# Side-chain preferences of a minibinder against a bacterial carboxylesterase

A phenylalanine near the start of a helix is the most distinctive residue of this site on Carboxylesterase 1, a bacterial ester hydrolase. Around it lie nonpolar side chains, with polar and charged residues nearby. The binder is a 65-residue minibinder that meets this surface with two helices. Every structure and outcome described here is computed, and none comes from a binding experiment.

Target sequence: MAQELLPYVEQNPSSTPNACVIWLHGLGDSGHGFAPIVPELKLPDSMSVKFVFPHAPERPVTINGGMRMRAWYDIKSLDFNSRADLDGVLESASQVEALIQEQVDNGIPTNRIVLAGFSQGGVIALHVAPRFKHKLAGVLALSTYMCEPKLLAQDATDTNRDIPIMMAHGEQDEVVPIFMGNAAYKTLTENGFNATWQTYTMQHNVCMQELSDISTWLQKLLA

Starting binder sequence: MTNIERRYLLKKYMLKFGLELYSEYIETDPEIRKFYENLEKKYKKLYEEYIELKREGKDDGEFKF

Here is the predicted structure of the unmutated complex.
Amino acid sequence: MAQELLPYVEQNPSSTPNACVIWLHGLGDSGHGFAPIVPELKLPDSMSVKFVFPHAPERPVTINGGMRMRAWYDIKSLDFNSRADLDGVLESASQVEALIQEQVDNGIPTNRIVLAGFSQGGVIALHVAPRFKHKLAGVLALSTYMCEPKLLAQDATDTNRDIPIMMAHGEQDEVVPIFMGNAAYKTLTENGFNATWQTYTMQHNVCMQELSDISTWLQKLLA
Amino acid sequence: MTNIERRYLLKKYMLKFGLELYSEYIETDPEIRKFYENLEKKYKKLYEEYIELKREGKDDGEFKF
Repeated sequence: MAQELLPYVEQNPSSTPNACVIWLHGLGDSGHGFAPIVPELKLPDSMSVKFVFPHAPERPVTINGGMRMRAWYDIKSLDFNSRADLDGVLESASQVEALIQEQVDNGIPTNRIVLAGFSQGGVIALHVAPRFKHKLAGVLALSTYMCEPKLLAQDATDTNRDIPIMMAHGEQDEVVPIFMGNAAYKTLTENGFNATWQTYTMQHNVCMQELSDISTWLQKLLA
Repeated sequence: MTNIERRYLLKKYMLKFGLELYSEYIETDPEIRKFYENLEKKYKKLYEEYIELKREGKDDGEFKF
């Protein structure tokens, strides 16, 4: 049974790519939203890194009265009966894994692939990487949380236990409160994952200093 | 739904959802507990603003950032 790939925005290096960053956007955005960061990363010409920005499927979002928007999973009811949309997370995880396989089919090995996600997209990245059967290069988990933190110990494998996970968060984030990001970080480290935690003076965003730090991090991983 | 209602309900949701996910950390980790308590204070302030607008019969219009 073939799984159709999510459509995506692609930014290619000047030479044949030997590494890839798959970057997952937040709720209501699209693959176009983060694509402009690529020139701002100022990666050296010697690095041949392809960037893939998939568009999340359009789906009804319960917290917005069922309004259709690009979302990796549903955000539950505002009426005290909240539940994680694990089915949506699993569906999105499967779609991201298909994109990883496409890069492999195009000659980029998994250990040169970074999963990056902002906000809702970070939830998907943090779900996929600990459960993925092949070693990845690293994870960028930006202004995000974990949807099922108690399942991590049960589900995680050793394959990606040692890959670097860069977690970043705005100190004034009013969309994903910092306690949720910090708790996700601690869940990862208490389960033996190689996570680091950095905060910035910003709201729900990716500031220029954060982009600079991401660039340095990518250069160390994918040089 | 008005802008203030949306903001109020989002914070209420995030407090409840965060407790569901991370109650053990909120209970035992001083750093996470401090962050959570700060969010509670912001929620209470927003709730008071929401109730006042309702009493006055006013709509704060479209929420903008």

The phenylalanine is target F179, contacted at the start by binder I26 in helix 1 and by I32, F35, Y36 and L39 in helix 2. Helix 1 also spans the target's loops, with Y13 against target I63 and I75 to L78, and L21 and Y22 against target P149. Binder K11 and K42 form salt bridges with target E174, while binder D29 and E31 pair with target K186.

Each step makes a mutation in the parent sequence, meaning the best design up to that point, and is judged against it.

## Helix 1 along the target's loops

Step 1 makes L15F, and computed binding goes down sharply. The leucine has no steady contact with the target, and the phenylalanine variant cannot be placed with confidence. The contacts therefore do not explain why this sequence takes the larger side chain so badly. The parent sequence keeps L15.

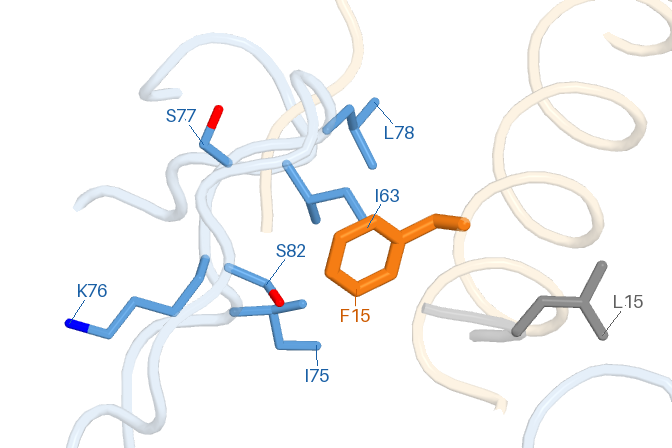
L15F laid onto the earlier pose, with the old side chain in gray, the new one in orange, and target I63, I75 to L78 and S82 in blue. In every panel, a dashed line is a polar contact in that particular model; some don't hold up in repeat predictions, and the text doesn't count them.

Y22F, in step 2, gives a far poorer predicted binder. The tyrosine ring lies against target P149, M180 and A183, and its hydroxyl forms a hydrogen bond to the backbone of target M146. Phenylalanine lacks only that hydroxyl, yet no reliable pose emerges. In this sequence, the hydrogen bond may be needed to hold helix 1 in place. Y22 stays.

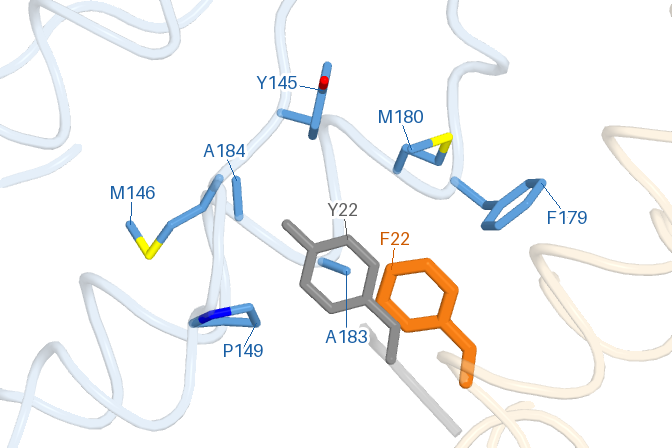
Y22F among target Y145, M146, P149, M180 and A183.

In step 3, G18L is predicted to diminish binding greatly. The glycine only grazes target F179 and M180, and with leucine the binder's position becomes uncertain. Because glycine has no side chain, it lets a helix approach a surface closely, and a leucine here probably has too little room. The mutation is dropped.

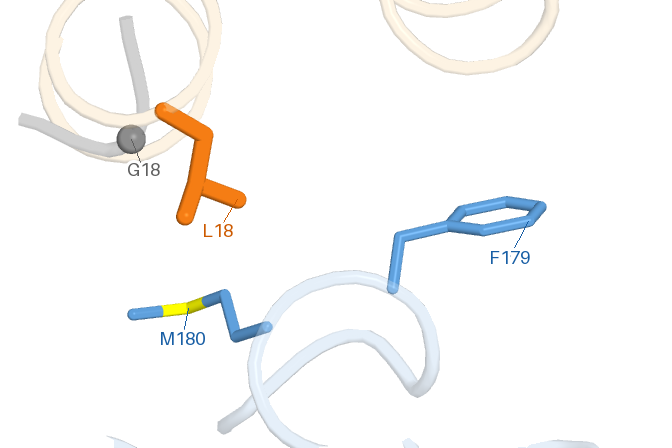
G18L beside target F179 and M180.

Step 4 introduces Y13R, and computed binding falls steeply. The tyrosine rests on target I63, I75, K76, S77, L78 and S82, and hydrogen-bonds to the K76 backbone. The arginine variant has no well-defined placement. A flexible, charged side chain is presumably a poor substitute for a broad ring on these isoleucines and leucine, especially beside a lysine. Y13 is retained.

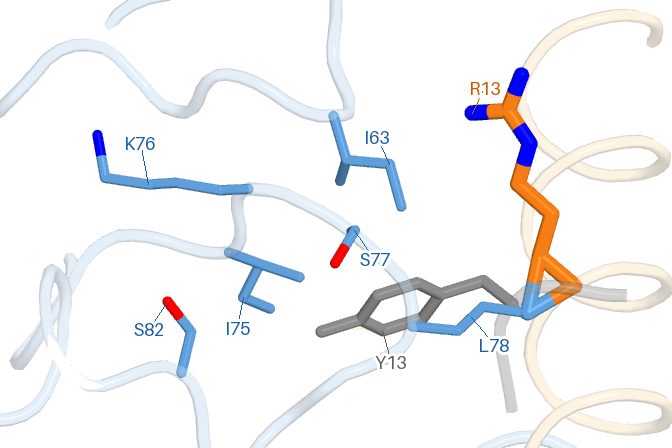
Y13R with target I63, I75 to L78 and S82.

With L21Y, step 5 yields a poorer predicted binder. The leucine sits against target Y145 and P149, whereas the pose with tyrosine is too uncertain for contacts to be assigned. The spot may fit a compact aliphatic group better than a longer, rigid ring with a polar tip. The starting design remains the parent sequence.

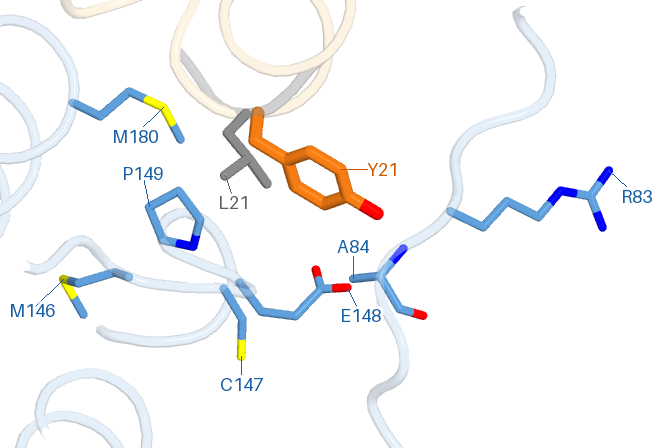
L21Y laid onto the earlier pose, near target R83, A84, M146 to P149 and M180.

## The target helix bearing F179

Step 6 makes F35Q in helix 2, and computed binding goes up sharply. The phenylalanine contacts target I178, F179 and N182. Glutamine keeps these contacts and adds a hydrogen bond to N182, to which binder E31 now also hydrogen-bonds. An amide likely suits this partly polar spot because it can pair with the asparagine while its methylene groups meet the nonpolar neighbours. The gain comes even though target K186 loses its salt bridge with binder E31 and its packing against binder D29 and I32. F35Q enters the parent sequence.

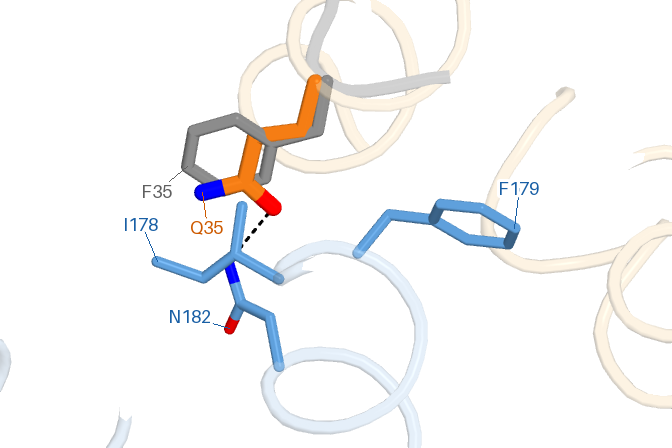
F35Q against target I178, F179 and N182.

Y22L, the mutation in step 7, is predicted to diminish binding severely. The tyrosine hydrogen-bonds to the target M146 backbone and lies against P149, M180, A183 and A184. Leucine reaches only target F179 and M180. The binder shifts, and its I26 leaves F179, although its Y25 gains a hydrogen bond to target T187. The shorter side chain seems unable to fill the space that the ring occupies, and it is not adopted.

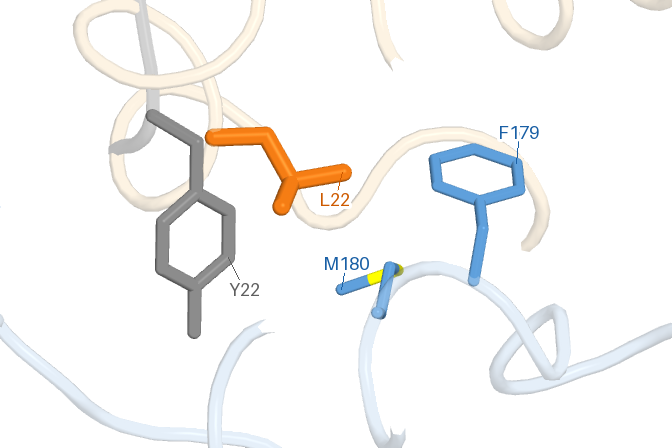
Y22L near target F179 and M180, with the old binder laid onto the new pose.

Step 8 tests D29E, in the loop between the binder's helices, and the result is a much poorer predicted binder. The aspartate forms a salt bridge with target K186. Glutamate has the same charge and one more methylene, but the variant finds no dependable pose. Charge alone is thus insufficient, and the shorter side chain may be needed to set the geometry of the bridge or of the loop itself. The aspartate stays.

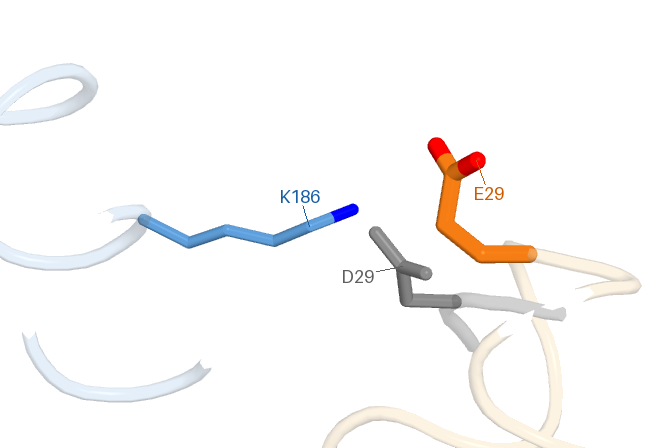
Binder D29E next to target K186.

In step 9, I26E sends computed binding far down. The isoleucine, late in helix 1, leans on target F179, while glutamate makes no lasting target contact. The binder moves, its L9 trading target L78 for I63 and its Y22 losing the hydrogen bond to target M146. A carboxylate is probably a poor partner for the nonpolar ring, and new contacts elsewhere do not appear to compensate. The parent sequence still carries only F35Q.

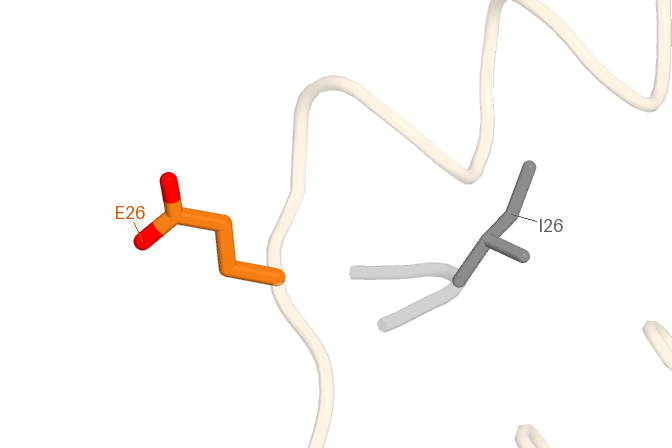
I26E, with the old binder laid onto the new pose and no target residue close enough to draw.

L39Q, in step 10, is predicted to boost binding. Both leucine and glutamine at this helix 2 position contact target P177 and F179. The differences lie elsewhere, as binder L15 now meets F179 and binder K42 packs against target E174. The longer, more flexible side chain may let the helices settle more closely, though its own contacts do not account for the gain. L39Q is carried forward with F35Q.

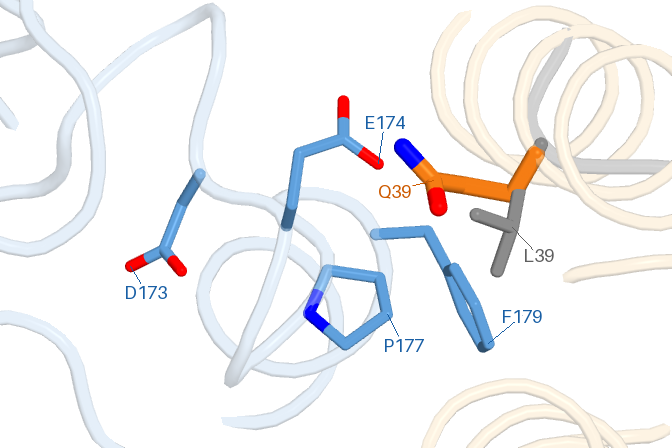
L39Q with target D173, E174, P177 and F179.

Step 11 makes Q39M, and computed binding is about the same. Methionine keeps the contact with target P177 but exchanges F179 for E174, and contacts along helix 1 rearrange. Since a nonpolar residue does as well as the amide, polarity is unlikely to explain the advantage of glutamine over leucine. The reach and flexibility shared by glutamine and methionine are a more plausible cause. Q39 remains.

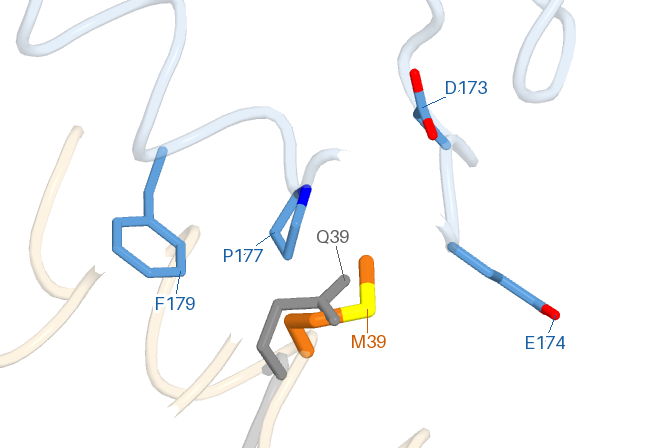
Q39M beside target D173, E174, P177 and F179.

## The N-terminus and the flanks of the interface

In step 12, M1A leaves predicted binding essentially unchanged. The N-terminal methionine only brushes target I63, and alanine has no steady contact. Binder K42 also stops packing against target E174, at no evident cost. The first side chain appears to contribute little, and the parent sequence keeps M1.

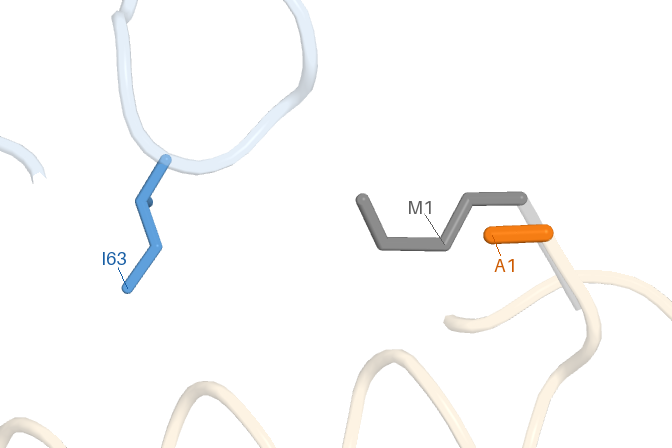
M1A and target I63.

Step 13 introduces I32L, which makes a poorer predicted binder. The isoleucine, early in helix 2, touches target N182 and A183. Leucine adds target F179 and K186, and binder E31 regains its salt bridge with K186. However, binder Y22 loses target A184, Y25 loses A183 and M14 loses P177. The differently branched side chain may unsettle the neighbouring helix, so a wider set of contacts at one position need not help the whole. I32 is kept.

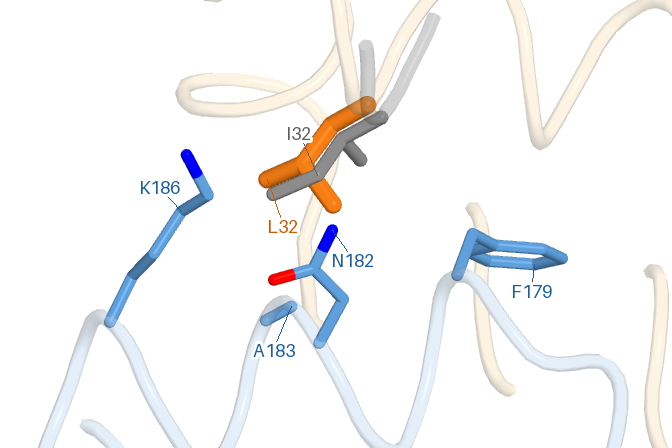
I32L among target F179, N182, A183 and K186.

With E20N in step 14, computed binding drops a long way. This helix 1 glutamate makes only glancing contact with target S82 and K150, and the asparagine variant cannot be positioned reliably. Such light contacts do not explain so large an effect. Lost attraction to the lysine or the lower helix propensity of asparagine could contribute. The mutation is set aside.

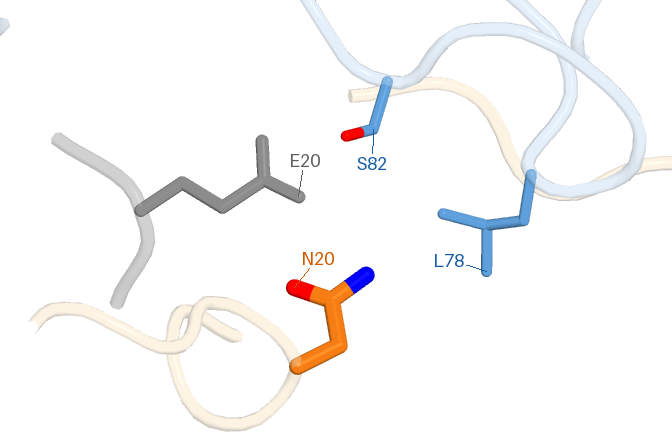
E20N laid onto the earlier pose, near target L78 and S82.

## Helix 1 beside target F179 and M180

Step 15 applies Y22F to the parent sequence carrying Q35 and Q39, and computed binding holds about level. The hydrogen bond to target M146 disappears, but the ring stays against target P149, M180, A183 and A184, and binder F65 gains a contact with target M69. The contrast with step 2 suggests that the hydroxyl becomes dispensable once helix 2 is better seated. With nothing gained, Y22 stays.

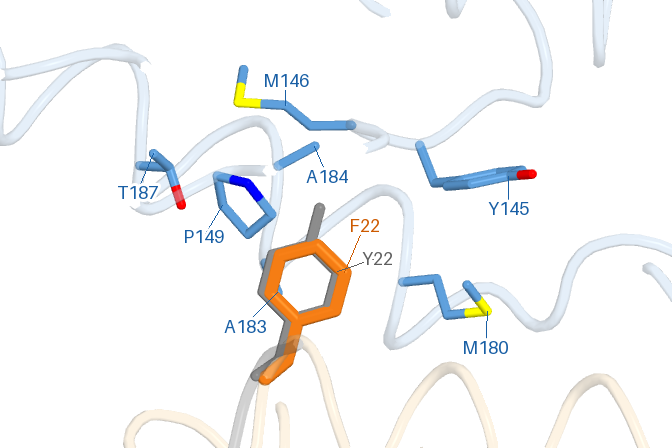
Y22F with target M146, P149, M180, A183 and A184.

Step 16 applies L15F to the same parent sequence and gives a better predicted binder. L15 has touched target F179 since step 10, and phenylalanine keeps that contact. Binder K11 gains packing against target E174, binder M14 moves from target P177 to V175, and binder E31 again pairs with target K186. Binder Y22 and Y25 give up packing against target A184 and T187, respectively. Unlike in step 1, position 15 already has an aromatic partner within reach, which may be why a ring now helps. L15F is kept.

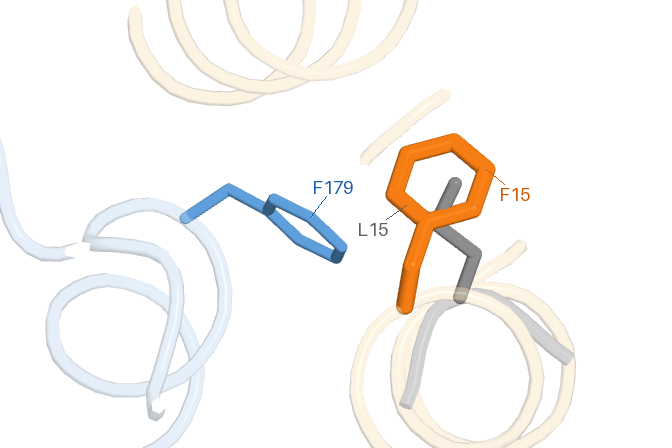
L15F against target F179.

## The complete interface

The best design combines L15F, F35Q and L39Q. It is a far better predicted binder than the start, and its interface is modelled with confidence.

Final binder sequence: MTNIERRYLLKKYMFKFGLELYSEYIETDPEIRKQYENQEKKYKKLYEEYIELKREGKDDGEFKF

In this complex, binder F15, I26, Q35, Y36 and Q39 surround target F179, and binder E20 hydrogen-bonds to the backbone of target S82. The binder's unmutated tail also takes part, with F63 against target L27 and M69, and the F65 backbone hydrogen-bonded to target L27, S119 and H204.

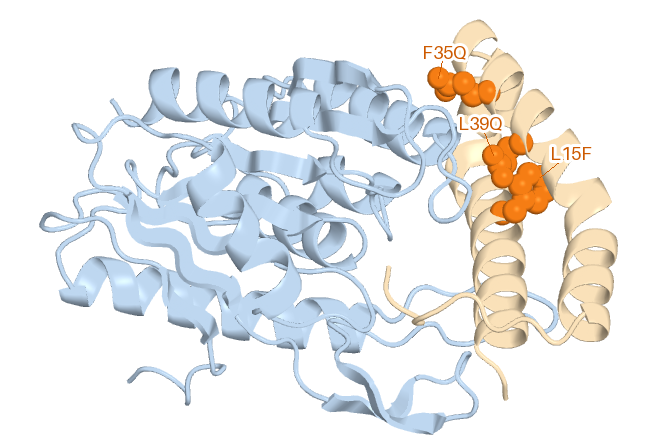
The final complex, with the target in pale blue, the binder in pale orange and the side chains that differ from the start as orange spheres.

The predictions favor a binder that encloses target F179, with nonpolar isoleucine at 26, glutamine at 35 to pair with target N182, and a long, flexible glutamine or methionine at 39. Phenylalanine at 15 is favored with Q35 and Q39 present, but not in the starting sequence. Along helix 1, the preferred residues are tyrosine at 13 for the target's loops, glycine at 18, leucine at 21 and an aromatic ring at 22, where tyrosine is the safer choice across backgrounds. Glutamate at 20 and aspartate at 29, the latter facing target K186, are best retained.

The predictions disfavor added bulk at 18 or 21, charge at the packing positions 13 and 26, and loss of the ring at 22. Even conservative swaps such as D29E and I32L lower computed binding, so side-chain shape deserves as much attention as chemical class, and each mutation should be judged in the sequence that will carry it.